# Fitting a nanobody to a bacterial RelE/ParE family toxin

The site on this type II toxin-antitoxin system toxin poses a mixed chemical problem. Tryptophan, leucine and methionine side chains lie beside lysine, arginine and aspartate, so a binder has to cover a greasy surface while accommodating charges of both signs.

Target sequence: MHFKDSKAQLFWLSLGSKQGLYPGIARILMRKLRMLDAARQLYDLREPPGNKFKALHGDRRGQFSIRVNAQYRICFNWSEEGARNIEVLDYHH

Starting nanobody (VHH): EVQLVESGGGVVQPGGSLRLSCVASRIFSSNRIIAWYRQTPGNQRDWLATIATSGNAAYADSVKGRFTVSRDNAKNTVYLQMNSLRPEDTALYYCRDVNPDYWGQGTLVTVSS

Here is the predicted structure of the unmutated complex.
Amino acid sequence: MHFKDSKAQLFWLSLGSKQGLYPGIARILMRKLRMLDAARQLYDLREPPGNKFKALHGDRRGQFSIRVNAQYRICFNWSEEGARNIEVLDYHH
Amino acid sequence: EVQLVESGGGVVQPGGSLRLSCVASRIFSSNRIIAWYRQTPGNQRDWLATIATSGNAAYADSVKGRFTVSRDNAKNTVYLQMNSLRPEDTALYYCRDVNPDYWGQGTLVTVSS
Repeated sequence: MHFKDSKAQLFWLSLGSKQGLYPGIARILMRKLRMLDAARQLYDLREPPGNKFKALHGDRRGQFSIRVNAQYRICFNWSEEGARNIEVLDYHH
Repeated sequence: EVQLVESGGGVVQPGGSLRLSCVASRIFSSNRIIAWYRQTPGNQRDWLATIATSGNAAYADSVKGRFTVSRDNAKNTVYLQMNSLRPEDTALYYCRDVNPDYWGQGTLVTVSS
């Protein structure tokens, strides 16, 4: 996986052990990142339905997202090598 | 299925160095990451270092500057170079292939005077 978000990269490479980077969501975020890493095709990410998989519009056209919780989503591009330009975004507002 | 075999453990004096190897039975994919952990009796396994196929690496604060992780994709091997070893580094050392989640059986490192 390729990260645009350096904080997310550090959290991923620490395998979620740096929980202070994402207080309160570290376990869930790590699980979603593992799903993203394991996906063989883009549309594998439609399952489970709780991912709320969607294509993005506007400034993020060509990107996709999956839900972490009510506040956070993971945004990414998809390539032959899997997910790229991964960011963990606070989607509160 | 991937089988992981650690090697290179042994007895070393404080201040010494060891290089651990983790050999995989299959070629590491571009999406695979390999991590090193250690475990002392009665405790959970502690994360030490991770290396991605790209060569990007991260380290636990306790080993940063002393340990270096590297990989040789042609040999399906990941290395942990351990320098300036201390008695508290005495542990069973594991490599882990994170996705799918496989563990090696471990190699023992003993640092004692």

Every structure and effect reported here comes from computer prediction, not from measurement. Numbering is sequential along each chain and follows no antibody scheme. All substitutions are in the binder, and each round starts from the best design so far, called the reference.

At the start, binder Thr50 and Ala58 rest against target Leu13, while binder Ile33, Tyr37 and Val98 gather around target Leu15. Binder Asp61 forms a salt bridge with target Lys18, and binder Asn99 hydrogen-bonds to target Asp37.

## CDR1 and the backbone of target Leu13

Round 1. Changing Phe28 to Pro is expected to weaken the complex greatly. This CDR1 phenylalanine has no persistent contact with the target, so no lost contact explains why the variant cannot be placed reliably. Proline restricts the backbone and may distort the loop. Phe28 stays.

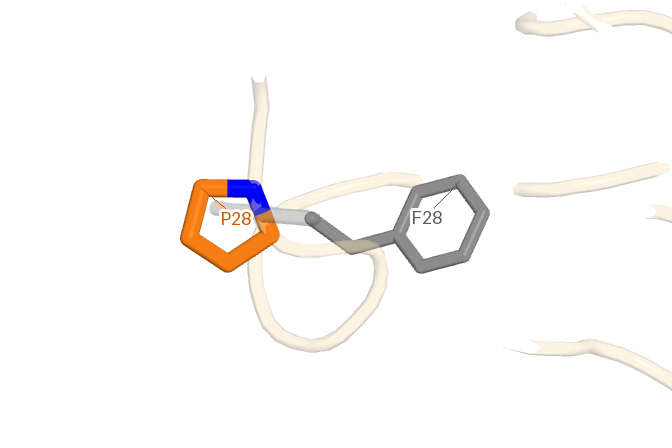
Phe28 to Pro is laid onto the earlier pose, with the old side chain gray and the new one orange; target residues, blue in close-ups, are too distant to appear. Throughout, dashed lines are the polar contacts of just the one model drawn; the text follows the consensus of the predictions, so the two can differ.

Round 2. The predicted effect of Asn31 to Lys, Thr50 to Val and Asn99 to Phe is to weaken binding sharply. In the reference, Asn31 only grazes target Met1 and Glu81, but Thr50 hydrogen-bonds to the backbone of target Leu13, and Asn99 to target Asp37. Valine and phenylalanine side chains cannot make those bonds. No dependable pose emerges to separate the three effects, and the set is dropped.

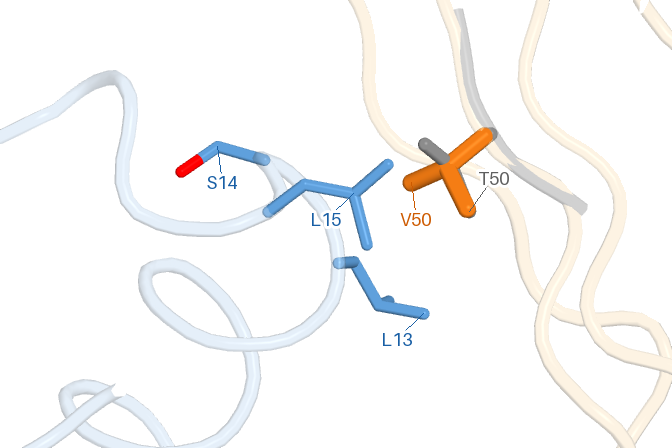
Thr50 to Val is laid onto the earlier pose beside target Leu13, Ser14 and Leu15.

Round 3. Grafting Thr50 to Val alone onto the reference greatly loosens its modelled grip. Valine is nearly the shape of threonine but has a methyl in place of the hydroxyl, and this is enough to leave the pose uncertain. The likely inference is that the hydrogen bond to the backbone of target Leu13 anchors CDR2. Thr50 stays.

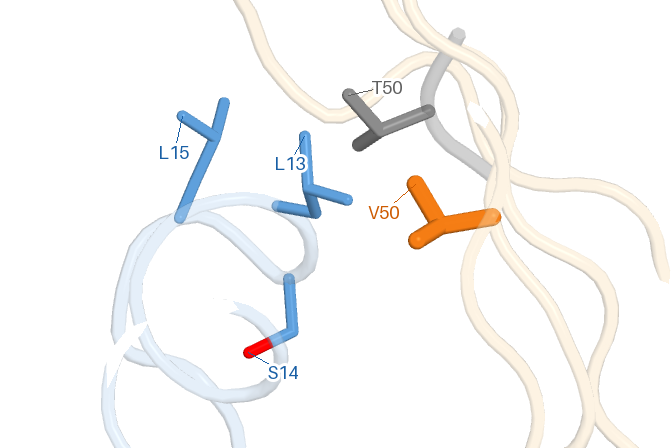
Thr50 to Val is shown with target Leu13, Ser14 and Leu15.

## CDR3 and the surface around target Trp12 and Arg34

Round 4. The Val98 to Phe variant's predicted grip is tighter than before. Valine reaches only target Leu15, whereas the ring also meets target Trp12, Met30 and Arg34. It probably buries more nonpolar surface, since even arginine offers a hydrocarbon stem and a flat head for a ring to lie against. This variant becomes the reference.

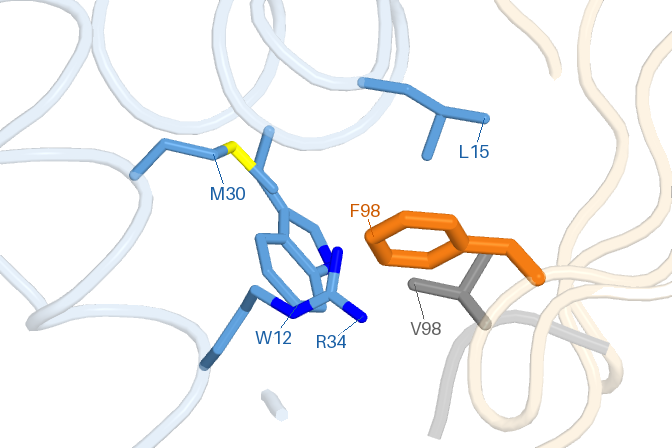
Val98 to Phe is shown with target Trp12, Leu15, Met30 and Arg34.

Round 5. Together, Ala57 to Val, Tyr59 to Arg and Phe98 to Arg are expected to weaken the complex severely. In CDR2, Ala57 and Tyr59 only brush target Leu13 and Lys18, respectively, while Phe98 is well packed. The variant has no reliable pose. Losing the ring and bringing positive charges toward target Arg34 and Lys18 are plausible causes, though neither is isolated. The reference stands.

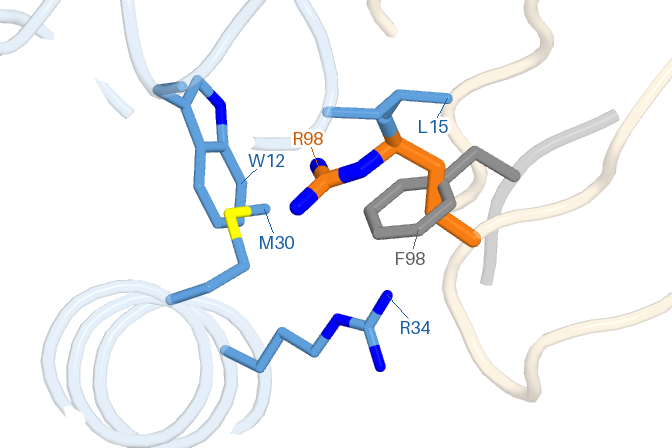
Phe98 to Arg is shown with target Trp12, Leu15, Met30 and Arg34.

Round 6. What Ala57 to Gln, Arg96 to Tyr and Asn99 to Tyr do to predicted binding is strengthen it. Tyr99 keeps the hydrogen bond to target Asp37 and adds packing against it. Tyr96 lies on target Leu15, as the arginine does in the reference, but removes a positive charge that sits near target Arg34 in the starting design. Gln57 still only skims target Leu13. Either tyrosine could account for the gain, and all three substitutions carry forward.

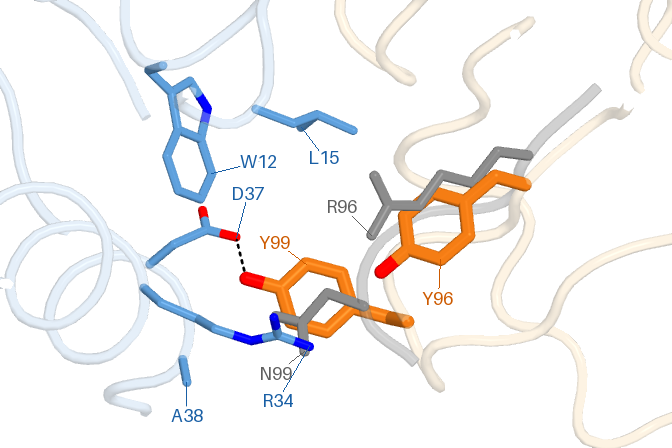
Asn99 to Tyr and Arg96 to Tyr are shown with target Trp12, Leu15, Arg34, Asp37 and Ala38.

## Around target Leu13 and Asp37

Round 7. Introducing Ala52 to Ser loosens the reference's computed grip. This CDR2 alanine lightly touches target Leu13, while serine holds no lasting contact. A hydroxyl may prefer water to the leucine's surface, although so faint a contact is a thin explanation. Ala52 stays.

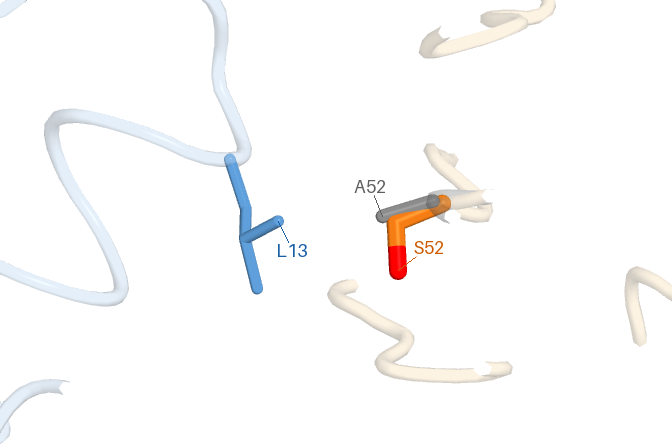
Ala52 to Ser is shown with target Leu13.

Round 8. With Arg32 to Tyr, Phe98 to Trp and Tyr99 to Glu, the predicted grip is looser than before. Tryptophan meets the same four target residues as phenylalanine. The clearer change is at target Asp37, which loses a salt bridge with binder Arg32 and a hydrogen bond with binder Tyr99, and now faces a negative glutamate. Repulsion probably contributes, but the individual effects are unresolved. None is kept.

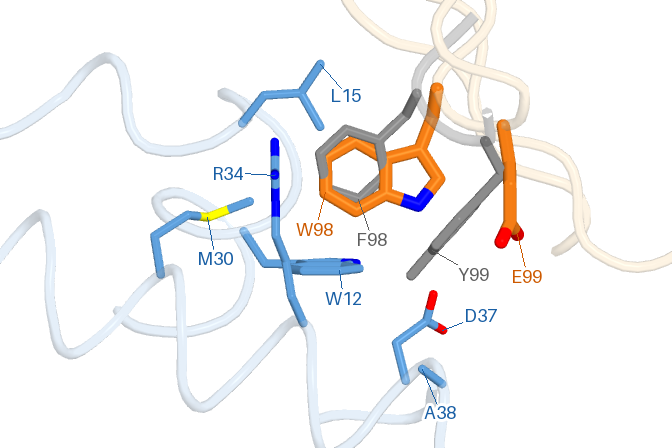
Phe98 to Trp and Tyr99 to Glu are shown with target Trp12, Leu15, Met30, Arg34, Asp37 and Ala38.

Round 9. Gln57 to Phe is expected to leave the complex about as stable as before. Both side chains make only glancing contact with target Leu13, which suggests that a ring has little to bury at this edge. The reference keeps Gln57.

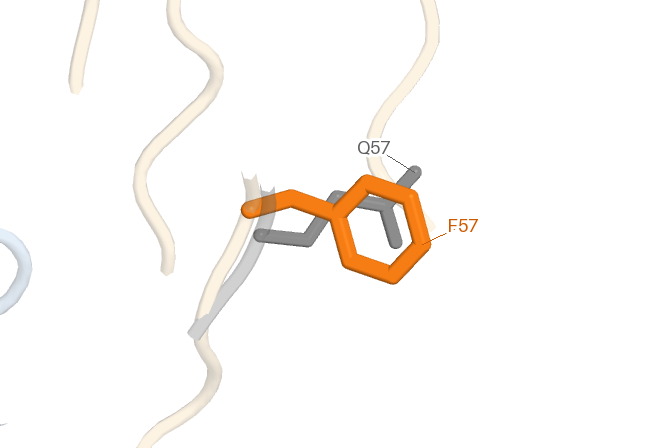
Gln57 to Phe is shown with no target residue near enough to draw.

Round 10. The computed effect of Arg32 to Ser, Ile33 to Met and Pro100 to Arg is to strengthen binding. In CDR1, Ile33 by now touches only target Trp12, while the longer, flexible methionine spans target Trp12 and Leu13. Binder Tyr37 also regains contact with target Leu15. Ser32 gives up the salt bridge to target Asp37, and neither residue at binder position 100 steadily touches the target. Better packing may outweigh the lost ion pair, though no single substitution can be credited. All three enter the reference.

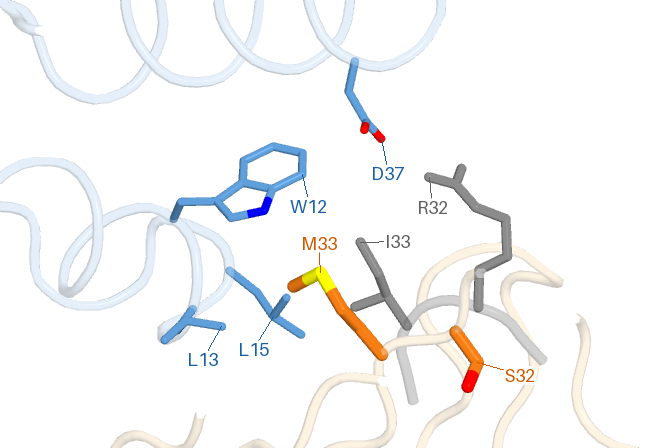
Ile33 to Met and Arg32 to Ser are shown with target Trp12, Leu13, Leu15 and Asp37.

## The CDR2 face and its neighboring loops

Round 11. Grafting Ala58 to Tyr onto the reference drastically loosens its predicted grip. The alanine methyl sits directly against target Leu13, and the variant cannot be positioned with confidence. There is probably too little room for a ring. Ala58 stays.

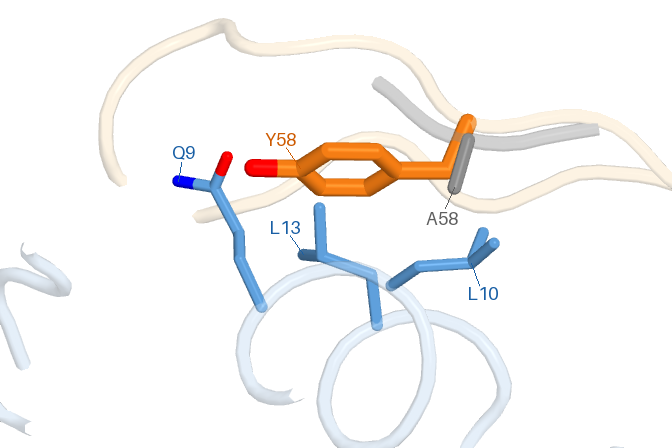
Ala58 to Tyr is laid onto the earlier pose beside target Gln9, Leu10 and Leu13.

Round 12. The variant carrying Ala58 to Val, Phe98 to His and Tyr99 to Asn has a far looser modelled grip. Val58 adds contact with target Leu10, and binder Met33 with target Leu15. However, the smaller, more polar His98 loses target Met30, and Asn99 scarcely reaches target Asp37. The CDR3 losses may dominate, or valine may crowd its neighbors, since a new contact is not necessarily favorable. The set is discarded.

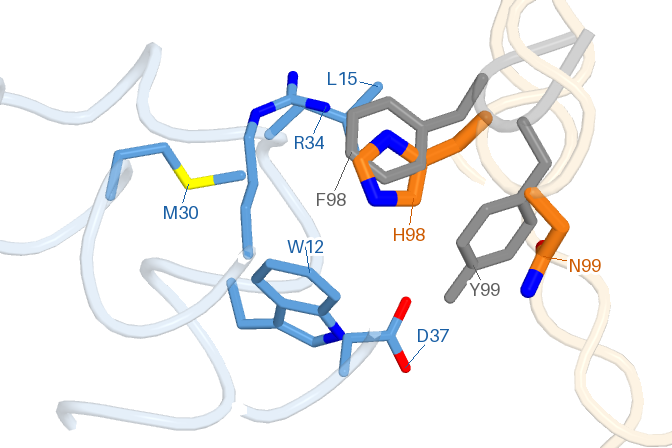
Phe98 to His and Tyr99 to Asn are shown with target Trp12, Leu15, Met30, Arg34 and Asp37.

Round 13. Combining Met33 to Trp, Thr50 to Phe and Ala58 to Ile is expected to weaken the complex greatly. All three reference residues press against target Leu13, and all three replacements are bulkier. No trustworthy pose results, plausibly because of crowding and the loss of the Thr50 hydroxyl. The reference is unchanged.

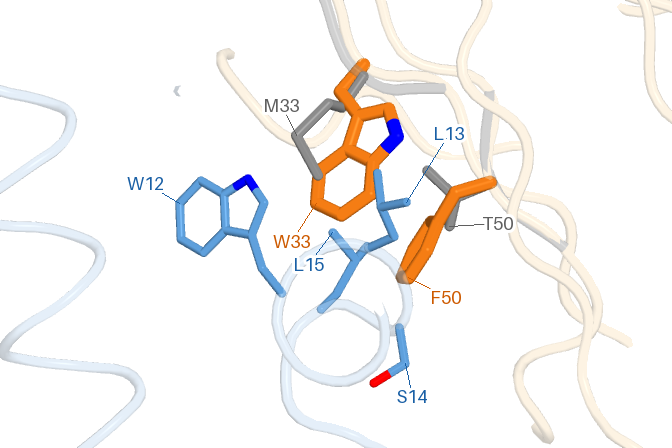
Met33 to Trp and Thr50 to Phe are laid onto the earlier pose beside target Trp12, Leu13, Ser14 and Leu15.

Round 14. What Met33 to Leu, Phe98 to Val and Tyr99 to Asn do to predicted binding is weaken it. Leu33 keeps target Trp12 but loses Leu13, Val98 retains only target Leu15, and Asn99 no longer hydrogen-bonds to target Asp37. Each shorter side chain covers less of the site, which for position 98 agrees with round 4. None carries forward.

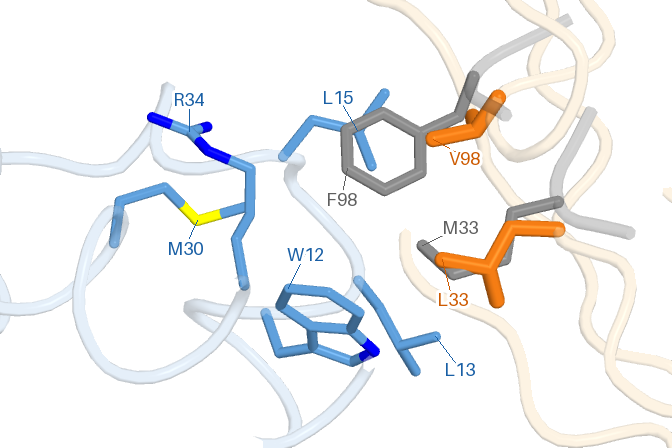
Phe98 to Val and Met33 to Leu are shown with target Trp12, Leu13, Leu15, Met30 and Arg34.

Round 15. Introducing Asn56 to Ser leaves the computed grip essentially unchanged. Either small polar residue merely brushes target Gln9 and Leu13, so this CDR2 position appears peripheral. Asn56 stays.

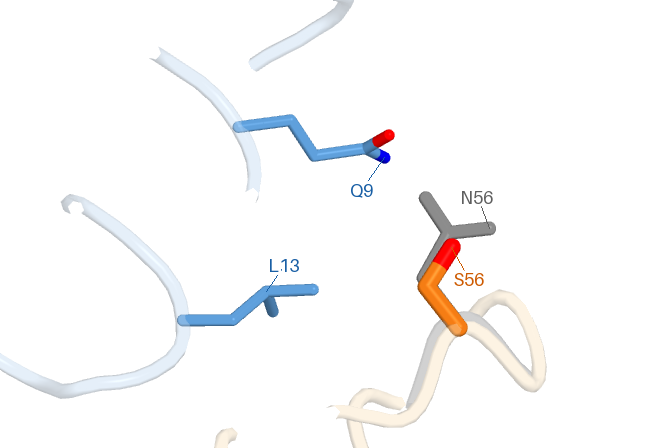
Asn56 to Ser is shown with target Gln9 and Leu13.

Round 16. With Asn31 to Ile, Ala58 to Tyr and Tyr96 to Lys, the predicted grip is much looser than before. Asn31 has no stable contact to lose, whereas Ala58 and Tyr96 lie on target Leu13 and Leu15, respectively. The pose is uncertain, as it is with Tyr58 alone in round 11, so little can be inferred about the other two substitutions. The set is dropped.

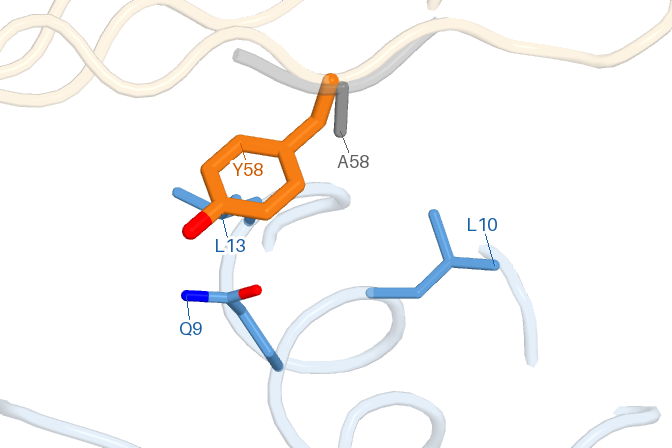
Ala58 to Tyr is laid onto the earlier pose near target Gln9, Leu10 and Leu13.

## The whole interface

The best design is the round 10 reference, which has a confidently modelled interface and is predicted to bind far better than the start. It carries Arg32 to Ser, Ile33 to Met, Ala57 to Gln, Arg96 to Tyr, Val98 to Phe, Asn99 to Tyr and Pro100 to Arg.

Final sequence: EVQLVESGGGVVQPGGSLRLSCVASRIFSSNSMIAWYRQTPGNQRDWLATIATSGNQAYADSVKGRFTVSRDNAKNTVYLQMNSLRPEDTALYYCYDFYRDYWGQGTLVTVSS

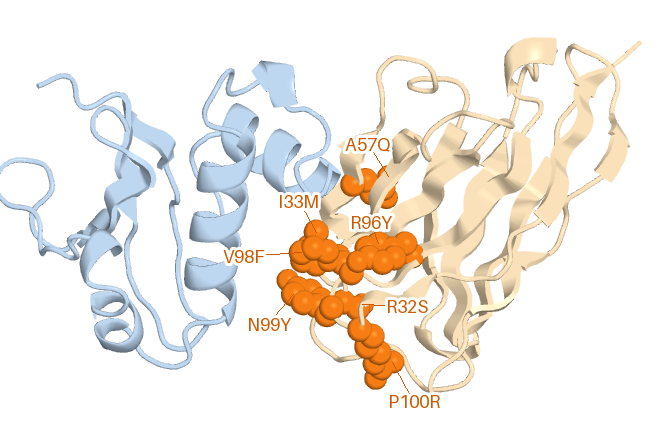
The final complex shows the target in pale blue and the binder in pale orange, with side chains that differ from the start as orange spheres.

The predictions favor a binder that covers target Trp12, Leu13 and Leu15 with closely fitted side chains. Single substitutions give the clearest evidence, supporting phenylalanine at binder position 98, a hydrogen-bonding threonine at 50, and small alanines at 52 and 58. Grouped substitutions support a flexible methionine at 33 and tyrosines at 96 and 99, the latter bonding to target Asp37. In the binder's framework, Tyr37 meets target Leu15, Trp47 covers target Ser14, Ser17 and Lys18, and Asp61 pairs with that lysine, although these three positions are untested.

The predictions disfavor losing the hydroxyl at binder position 50, a bulky ring at 58 and proline at 28. Less certainly, they also disfavor placing like charges beside target Arg34 or Asp37. Binder positions 56 and 57 tolerate the single substitutions tried, but gain nothing from them.